User: How can a nanobody grip a site where greasy side chains lie among charged and polar ones, across helices and loops? The target is a phage associated protein, possibly one domain of it.

Target: MTLFVKYEDLDERIAEVRYHRVEGTTSTVCTVILHSGFVVVGHSAALNSEAFVAETGHELAYQDALQNLLALEAYRIKENAHDAQQKES

Starting nanobody: EVQLVESGGGLVQPGGSLRLSCAASGRTSYALEAGWYRQAPGKGRELVAGINSKGDSPGYADSVKGRFTISRDNAKNTLYLQMNSLRPEDTAVYYCAFLLLNPGGRRPKLKDYWGQGTLVTVSS

The predicted pose of the binder on its target:
């Protein structure tokens, strides 16, 4: 459990954010590129074209990408702590 | 604008129970994580329990596992901490916190929001 730990560090790791709307659909893909070159992707879509709002699509796709990135960060922190414990014993 | 108001603290005997509530207002649909922290006098703030936006992955500090349960009620927009089998070492000010994306531009920023805290005292 690492709620809020290093979220400011996480933002500093992000080098670029790109958005791509899949033409003819309500899908928005957000690509988050870290300074390390690692890539995380997020996605949003509205149920129909009447519900589609481009700004909301960008925000939701970015939120999806960040949730994926936060899960990876939690994994990294937990595995690093476990590895450190093993080496010190 | 997100506002968090804690309630439910008080004085309780060891072995007793309390339920803390955190009433949230504003755009909590953008919350990535929410949780409870506590700070005892003279000590640092420590994470007690956390839950993701879907509510399907709760996590607990080792010191409270099996005794505390985090939950949320979407209809009431409220985060809860059920504290059972309370011990004197659980005495602290308890804070709820949310990690949210602030809307704005093409790269919204993460921001943590905190309540003002509610005091829990466990004493004979």
């Amino acid at each position: 459990m690492t709620l809020f730990v290093k979220y400011e560090d996480l933002d500093e790791r992000i080098a670029e954010v790109r958005y791509h709307r899949v033409e003819g659909t309500t899908s928005t893909v957000c690509t988050v590129i870290l300074h390390s070159g690692f890539v995380v992707v997020g996605h949003s879509a509205a149920l129909n074209s009447e519900a589609f709002v481009a700004e909301t699509g960008h925000e939701l796709a970015y939120q999806d990408a960040l949730q994926n990135l936060l899960a990876l960060e939690a994994y990294r922190i937990k595995e690093n702590a476990h590895d450190a414990q093993q080496k010190e014993s | 604008e997100v506002q968090l108001v804690e309630s439910g603290g008080g004085l309780v005997q060891p072995g007793g129970s309390l339920r803390l509530s955190c009433a949230a207002s504003g755009r909590t649909s953008y919350a990535l994580e929410a949780g409870w922290y506590r700070q005892a006098p003279g000590k640092g703030r420590e994470l007690v329990a956390g839950i993701n936006s879907k509510g399907d992955s709760p996590g607990y500090a080792d010191s409270v596992k099996g005794r505390f349960t985090i939950s949320r009620d979407n209809a009431k927009n409220t985060l809860y901490l059920q504290m059972n089998s309370l011990r004197p070492e659980d005495t602290a000010v308890y804070y709820c916190a949310f990690l949210l994306l602030n809307p704005g531009g093409r790269r919204p920023k993460l921001k943590d929001y905190w309540g003002q805290g509610t005091l829990v005292t466990v004493s004979s």

Reply: It has to cover nonpolar surface while finding partners for any polar groups it buries. Every structure and verdict here is computed, with binding judged from predicted interfaces rather than measured. Numbering is sequential along each chain, and all swaps are in the binder.

User: What happens with Glu33Gln, Asn52Leu, Pro103Phe and Leu110Thr?

Reply: The modelled interaction gets stronger, and this mutant becomes the baseline. In CDR1, Gln33 trades contact with target Leu3 for Phe4 and a hydrogen bond to Val5's backbone. In CDR2, Leu52 meets target Phe4, Leu70 and Ala71, where asparagine has no steady partner. In CDR3, Phe103 covers target Glu59 and Tyr62, which proline hardly reaches, while Thr110 gives up target Leu66 and hydrogen-bonds to Tyr7's backbone and Asp11. The pose also shifts, and binder Lys54 gains a salt bridge to target Asp64, so no single swap earns the credit.

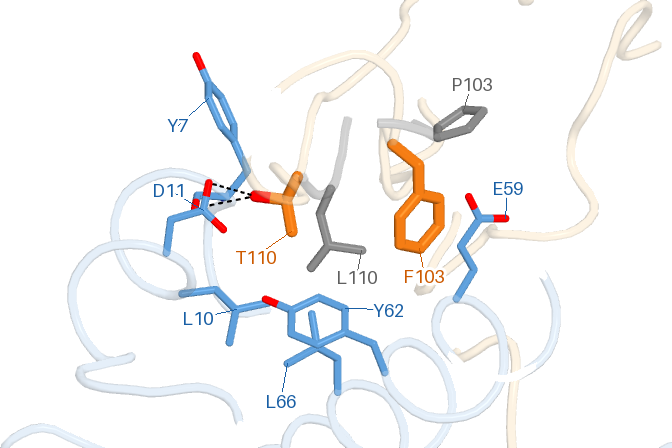
Leu110Thr and Pro103Phe near target Asp11 and Tyr62, with old side chains gray, new ones orange and target residues blue. Only one of the repeated predictions is pictured each time, with dashes for its possible hydrogen bonds; a bond that most other predictions lack is treated as absent in the text.

User: And Gln33Arg, Ala34Leu and Phe103Asn?

Reply: These weaken the modelled interaction, so the baseline stays. Arg33 reaches target Tyr7 but loses the bond to Val5, and Leu34 finds no steady partner. Asn103 only brushes target Glu59, probably too small to replace the ring against Tyr62.

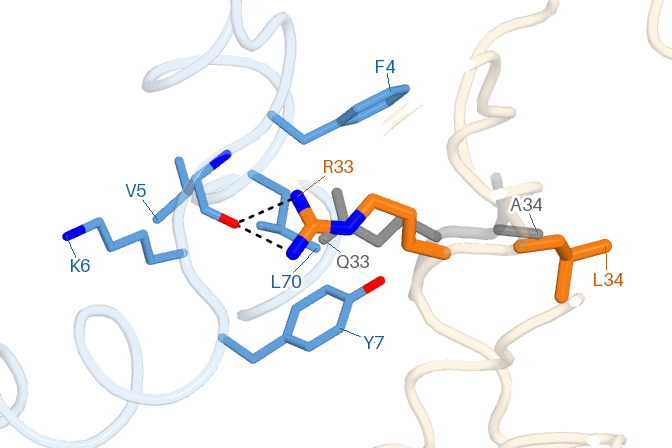
Gln33Arg and Ala34Leu near target Phe4, Val5 and Tyr7.

User: What about Leu32Thr, Leu52Ile and Ser57Arg?

Reply: The modelled interaction gets much weaker, with no reliable placement from which to read new contacts. In the baseline, both leucines touch target Leu70, and Ser57 hydrogen-bonds to target Lys78. Branching near the backbone may spoil the leucines' fit, and arginine could repel that lysine.

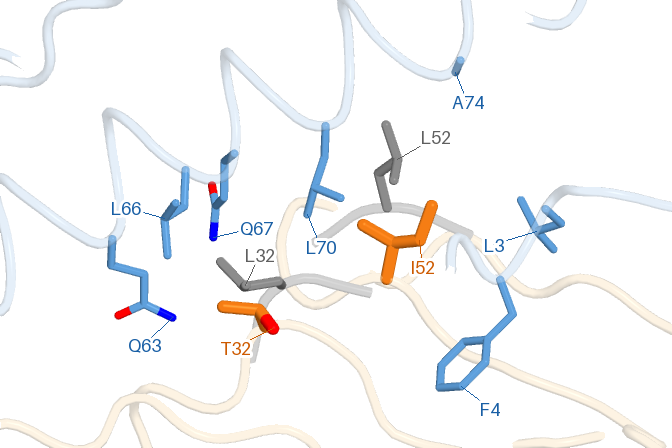
Leu32Thr and Leu52Ile around target Phe4, Leu66 and Leu70.

User: Tyr30His with Lys54Ser?

Reply: The modelled interaction weakens sharply, leaving the pose uncertain. Baseline Tyr30 hydrogen-bonds to target Glu59 and lies against Leu60 and Gln63, while Lys54 pairs with target Asp64 and bonds to Asn68. Shorter replacements probably cannot span those gaps.

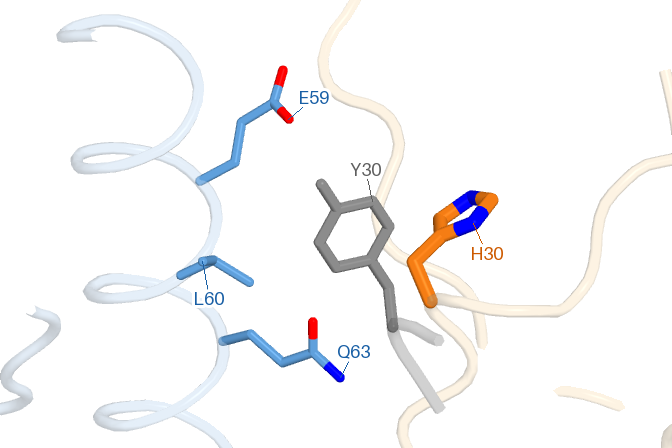
Tyr30His beside target Glu59, Leu60 and Gln63.

User: How do Gly50Leu, Leu99Ile, Phe103Ser and Asp112Ala fare?

Reply: The modelled interaction is far weaker, without a dependable pose. Leu99 and Asp112 both touch target Tyr7 in the baseline. Serine removes the ring facing target Tyr62, and leucine at 50 might crowd target Phe4.

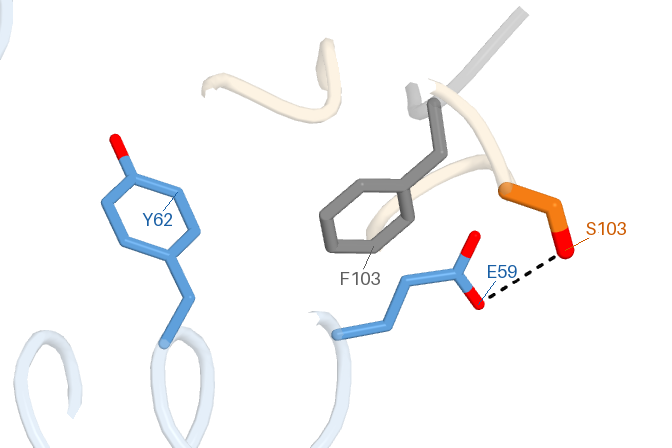
Phe103Ser near target Glu59 and Tyr62.

User: Next, Leu32Gln, Phe103Asn and Pro108Leu?

Reply: A much weaker modelled interaction results, and the docking is unresolved. Gln32 would bring a polar amide to target Leu66 and Leu70, while the other swaps replace two rings that rest on target Tyr62.

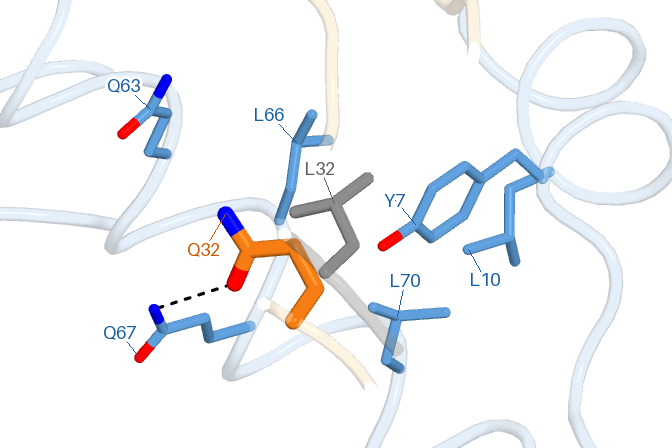
Leu32Gln near target Leu66 and Leu70.

User: What do Leu52Asp, Lys54His, Ser57Asn and Asp112Asn do?

Reply: They make the modelled interaction weaker, with no trustworthy pose. Asp52 would put charge in the greasy patch of target Phe4, Leu70 and Ala71. Histidine, mostly neutral, is an unlikely substitute in the salt bridge to target Asp64.

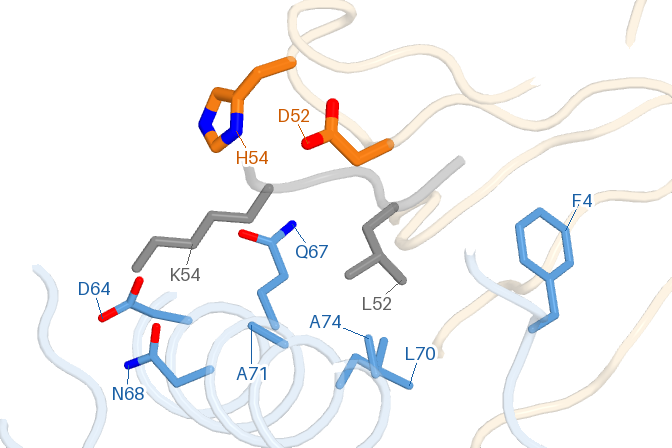
Leu52Asp and Lys54His near target Phe4, Asp64 and Leu70.

User: And Ser29Glu, Leu32Gly, Ile51Asn and Phe103Gly?

Reply: The modelled interaction falls off steeply, and placement is unclear. The glycines remove side chains covering target Leu66, Leu70 and Tyr62. Ser29 bonds to target Gln63 through its backbone and Ile51 only grazes target Phe4, so their roles are harder to read.

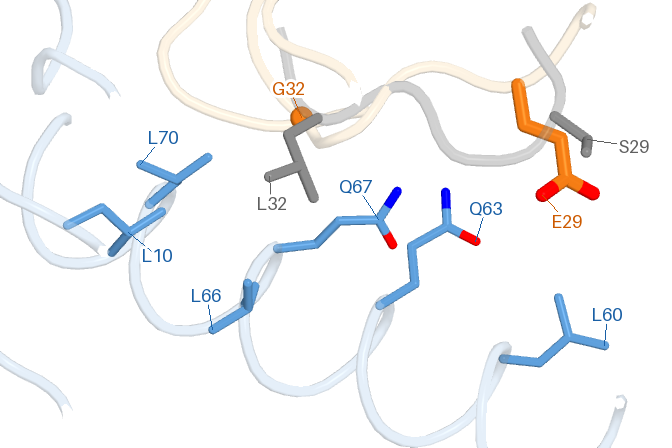
Leu32Gly and Ser29Glu, laid onto the baseline pose, near target Gln63, Leu66 and Leu70.

User: Leu32Thr, Ser53Glu and Phe103Ser?

Reply: This mutant's modelled interaction is much weaker, its pose unsettled. Ser53 has only marginal contact with target Gln67. Shrinking the other two side chains plausibly uncovers nonpolar target surface.

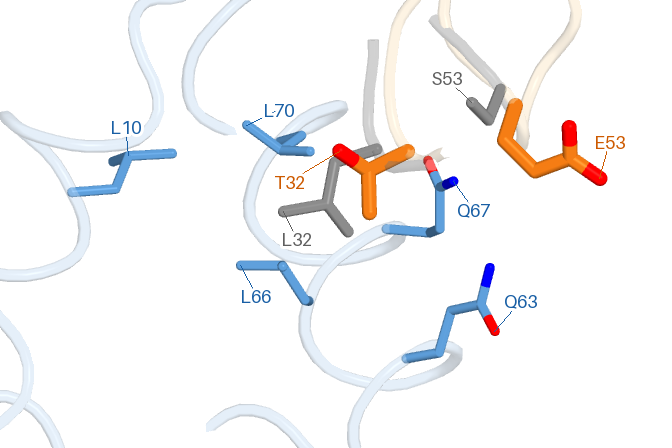
Leu32Thr and Ser53Glu near target Leu66, Gln67 and Leu70.

User: What comes of Tyr30Asn, Leu101Tyr, Phe103His and Asp112Tyr?

Reply: The modelled interaction weakens greatly, and no clear pose emerges. Baseline Leu101 nestles among target Tyr62, Gln63 and Leu66, where tyrosine may be too bulky. Asn30 may fall short of target Glu59.

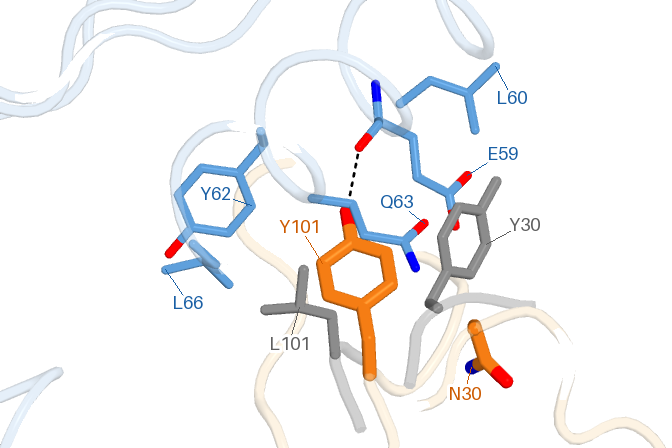
Leu101Tyr and Tyr30Asn near target Glu59, Tyr62 and Leu66.

User: Leu52Ile, Phe103Trp, Pro108Met and Thr110Pro?

Reply: The modelled interaction becomes far weaker, with doubtful docking. Pro110 lacks the hydroxyl and backbone NH that threonine can offer target Asp11. The other swaps stay nonpolar but change shape against target Leu70 and Tyr62.

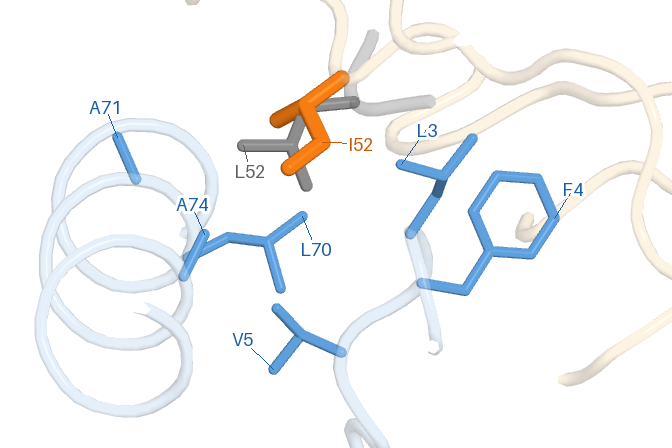
Leu52Ile among target Phe4, Leu70 and Ala71.

User: How about Gly59Ser, Leu99Phe, Leu101Ile and Thr110Ser?

Reply: Here the modelled interaction is weaker. Ile101 keeps leucine's partners, and Ser59, like glycine, just skims target Leu3. Ser110 retains the bonds to target Asp11 but loses the one to Tyr7's backbone. Phe99 leaves target Tyr7, and binder Leu52 loses target Phe4 and Leu70, losses that may outweigh new CDR1 contacts.

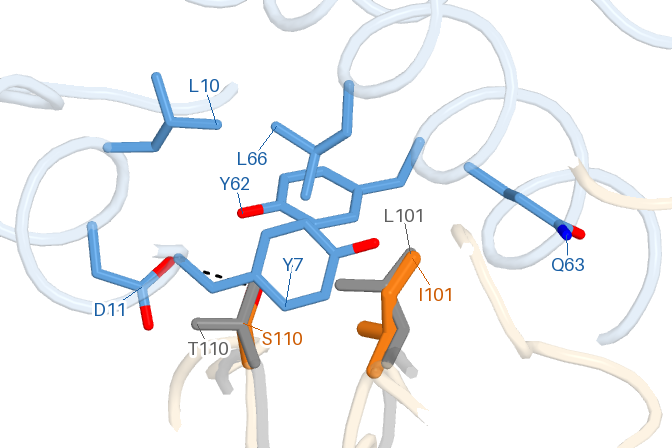
Thr110Ser and Leu101Ile near target Tyr7, Asp11 and Tyr62.

User: Leu32Gln, Pro58Leu and Leu101Phe?

Reply: They leave the modelled interaction much weaker and the pose undetermined. Both leucines flanking target Leu66 are replaced, one by something polar and one by something bulkier. Pro58 has little contact to lose, only skirting target Lys78.

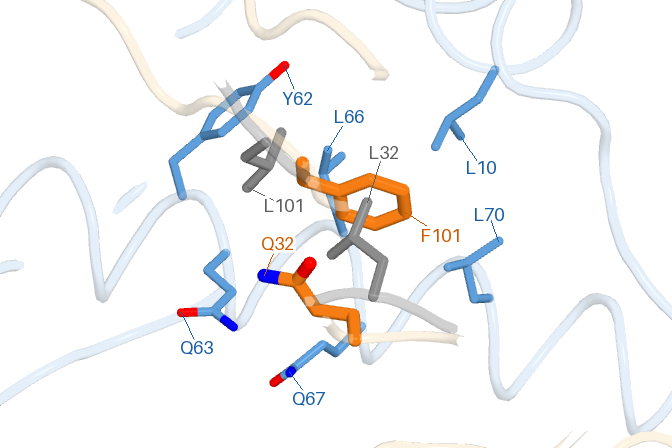
Leu101Phe and Leu32Gln, overlaid on the baseline pose, around target Tyr62, Leu66 and Leu70.

User: What about Ile51Thr, Lys54Gln, Leu101Phe and Thr110Gly?

Reply: The modelled interaction drops markedly, with no credible placement. Gln54 has no charge for target Asp64, Gly110 has no hydroxyl for target Asp11, and a ring at 101 may again be crowded.

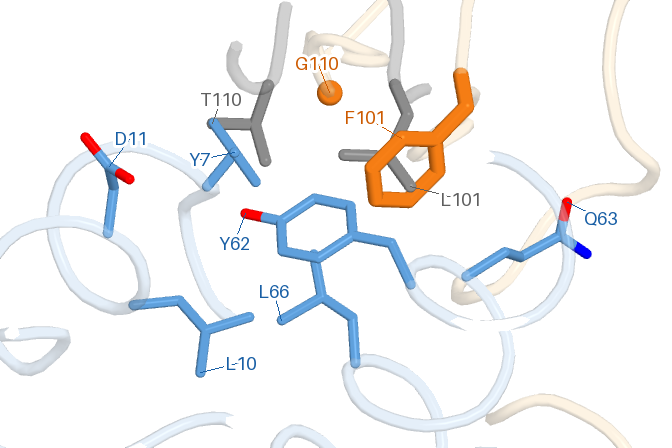
Leu101Phe and Thr110Gly near target Asp11, Tyr62 and Leu66.

User: And Ser29Asp with Leu32Phe?

Reply: Together they greatly weaken the modelled interaction, and the pose is ambiguous. Phenylalanine is nonpolar but may not fit against target Leu66 and Leu70 as leucine does. The new charge at 29, beside target Gln63, could also be responsible.

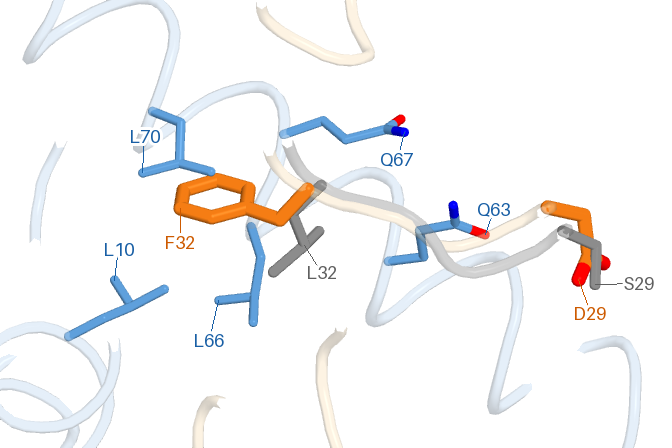
Leu32Phe and Ser29Asp, placed on the baseline pose, near target Gln63, Leu66 and Leu70.

User: Leu101Ile with Lys109Arg?

Reply: The modelled interaction strengthens, making this the baseline. Ile101 still meets target Tyr62, Gln63 and Leu66, and Arg109, like lysine, only grazes target Asp11, so these contacts do not explain the gain. Elsewhere, binder Tyr37 bonds to target Thr2's backbone and binder Trp114 reaches target Met1, while binder Leu99 and Asp112 leave target Tyr7.

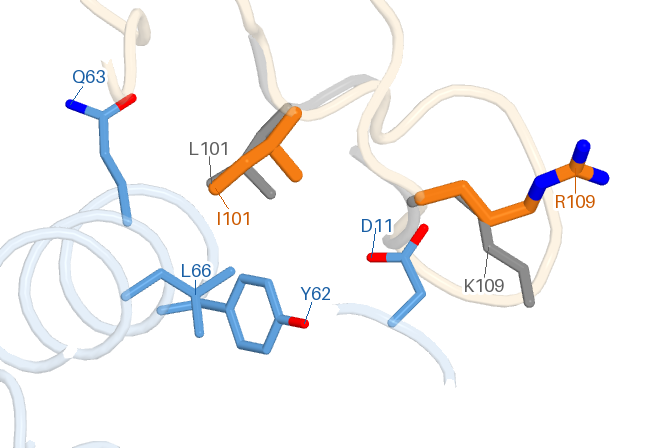
Leu101Ile and Lys109Arg near target Asp11, Tyr62 and Leu66.

User: What follows from Ala31Thr, Pro58Thr and Leu99Ala?

Reply: A stronger modelled interaction, and all three carry into the baseline. Residue 31's backbone bond moves from target Gln67 to Gln63, and Thr58 gains a backbone bond to target Lys78. Ala99 touches target Met1 and Leu3, where Leu99 has no steady contact by this stage. Its small size may make room for the target's N-terminus, and binder Asp112 now bonds to target Thr2.

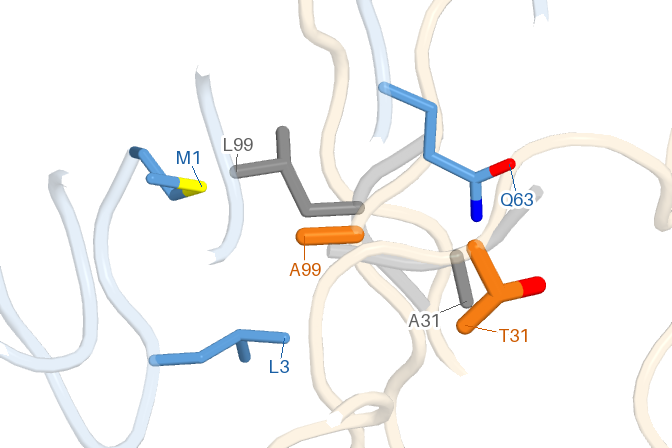
Ala31Thr and Leu99Ala near target Met1, Leu3 and Gln63.

User: Gln33Val, Phe103Leu and Pro108Tyr?

Reply: The modelled interaction gets far weaker, with no secure pose. Valine lacks Gln33's amide for target Val5's backbone, and both CDR3 swaps reshape the cover over target Tyr62.

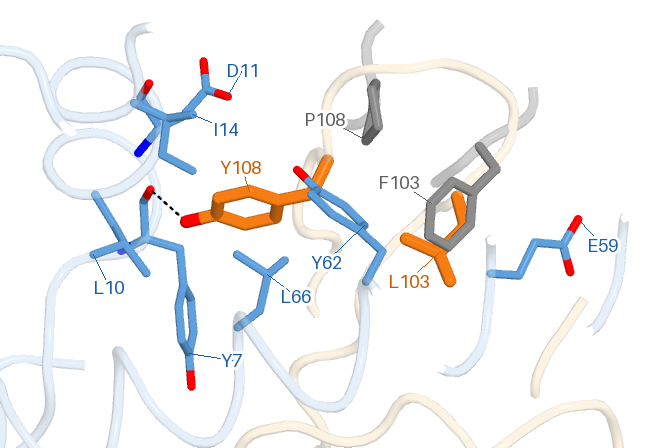
Pro108Tyr and Phe103Leu near target Glu59 and Tyr62.

User: Which design comes out best?

Reply: The baseline carrying Ala31Thr, Glu33Gln, Asn52Leu, Pro58Thr, Leu99Ala, Leu101Ile, Pro103Phe, Lys109Arg and Leu110Thr. Its modelled interaction is far stronger than the starting design's, though the interface is predicted with only moderate confidence.

Final nanobody: EVQLVESGGGLVQPGGSLRLSCAASGRTSYTLQAGWYRQAPGKGRELVAGILSKGDSTGYADSVKGRFTISRDNAKNTLYLQMNSLRPEDTAVYYCAFALINFGGRRPRTKDYWGQGTLVTVSS

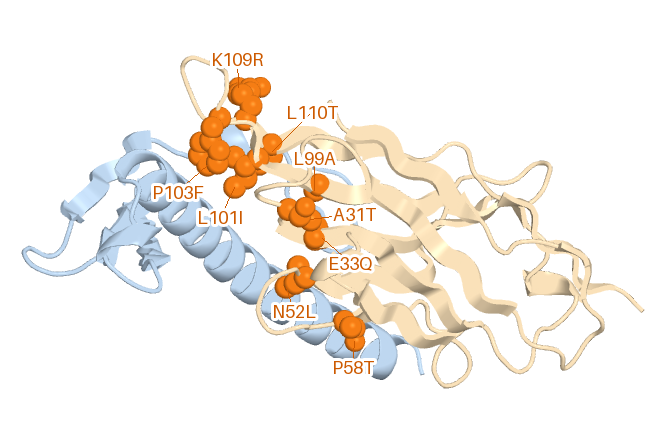
The final complex, target pale blue and binder pale orange, with side chains that differ from the start as orange spheres.

User: So what does this target want from a binder?

Reply: The predictions favor a closely fitted nonpolar center: binder Leu32 against target Leu66 and Leu70, Leu52 against target Phe4, Val5 and Leu70, and Ile101, Phe103 and Pro108 around target Tyr62.

Around it, they favor matched polar partners: binder Tyr30 for target Glu59, Lys54 for target Asp64, Thr110 for target Asp11, and Arg109, which forms salt bridges to target Asp11 and Glu12 in the final model. The target's N-terminal loop suits a small residue at binder position 99, with backbone hydrogen bonds from binder Gln33, Tyr37 and Asp112.

They disfavor replacing Leu32, Leu52 or Phe103, putting aromatics at 101, or removing the charge at 54 or the hydroxyl at 110. No swap is tested alone, so these preferences are inferences from combinations.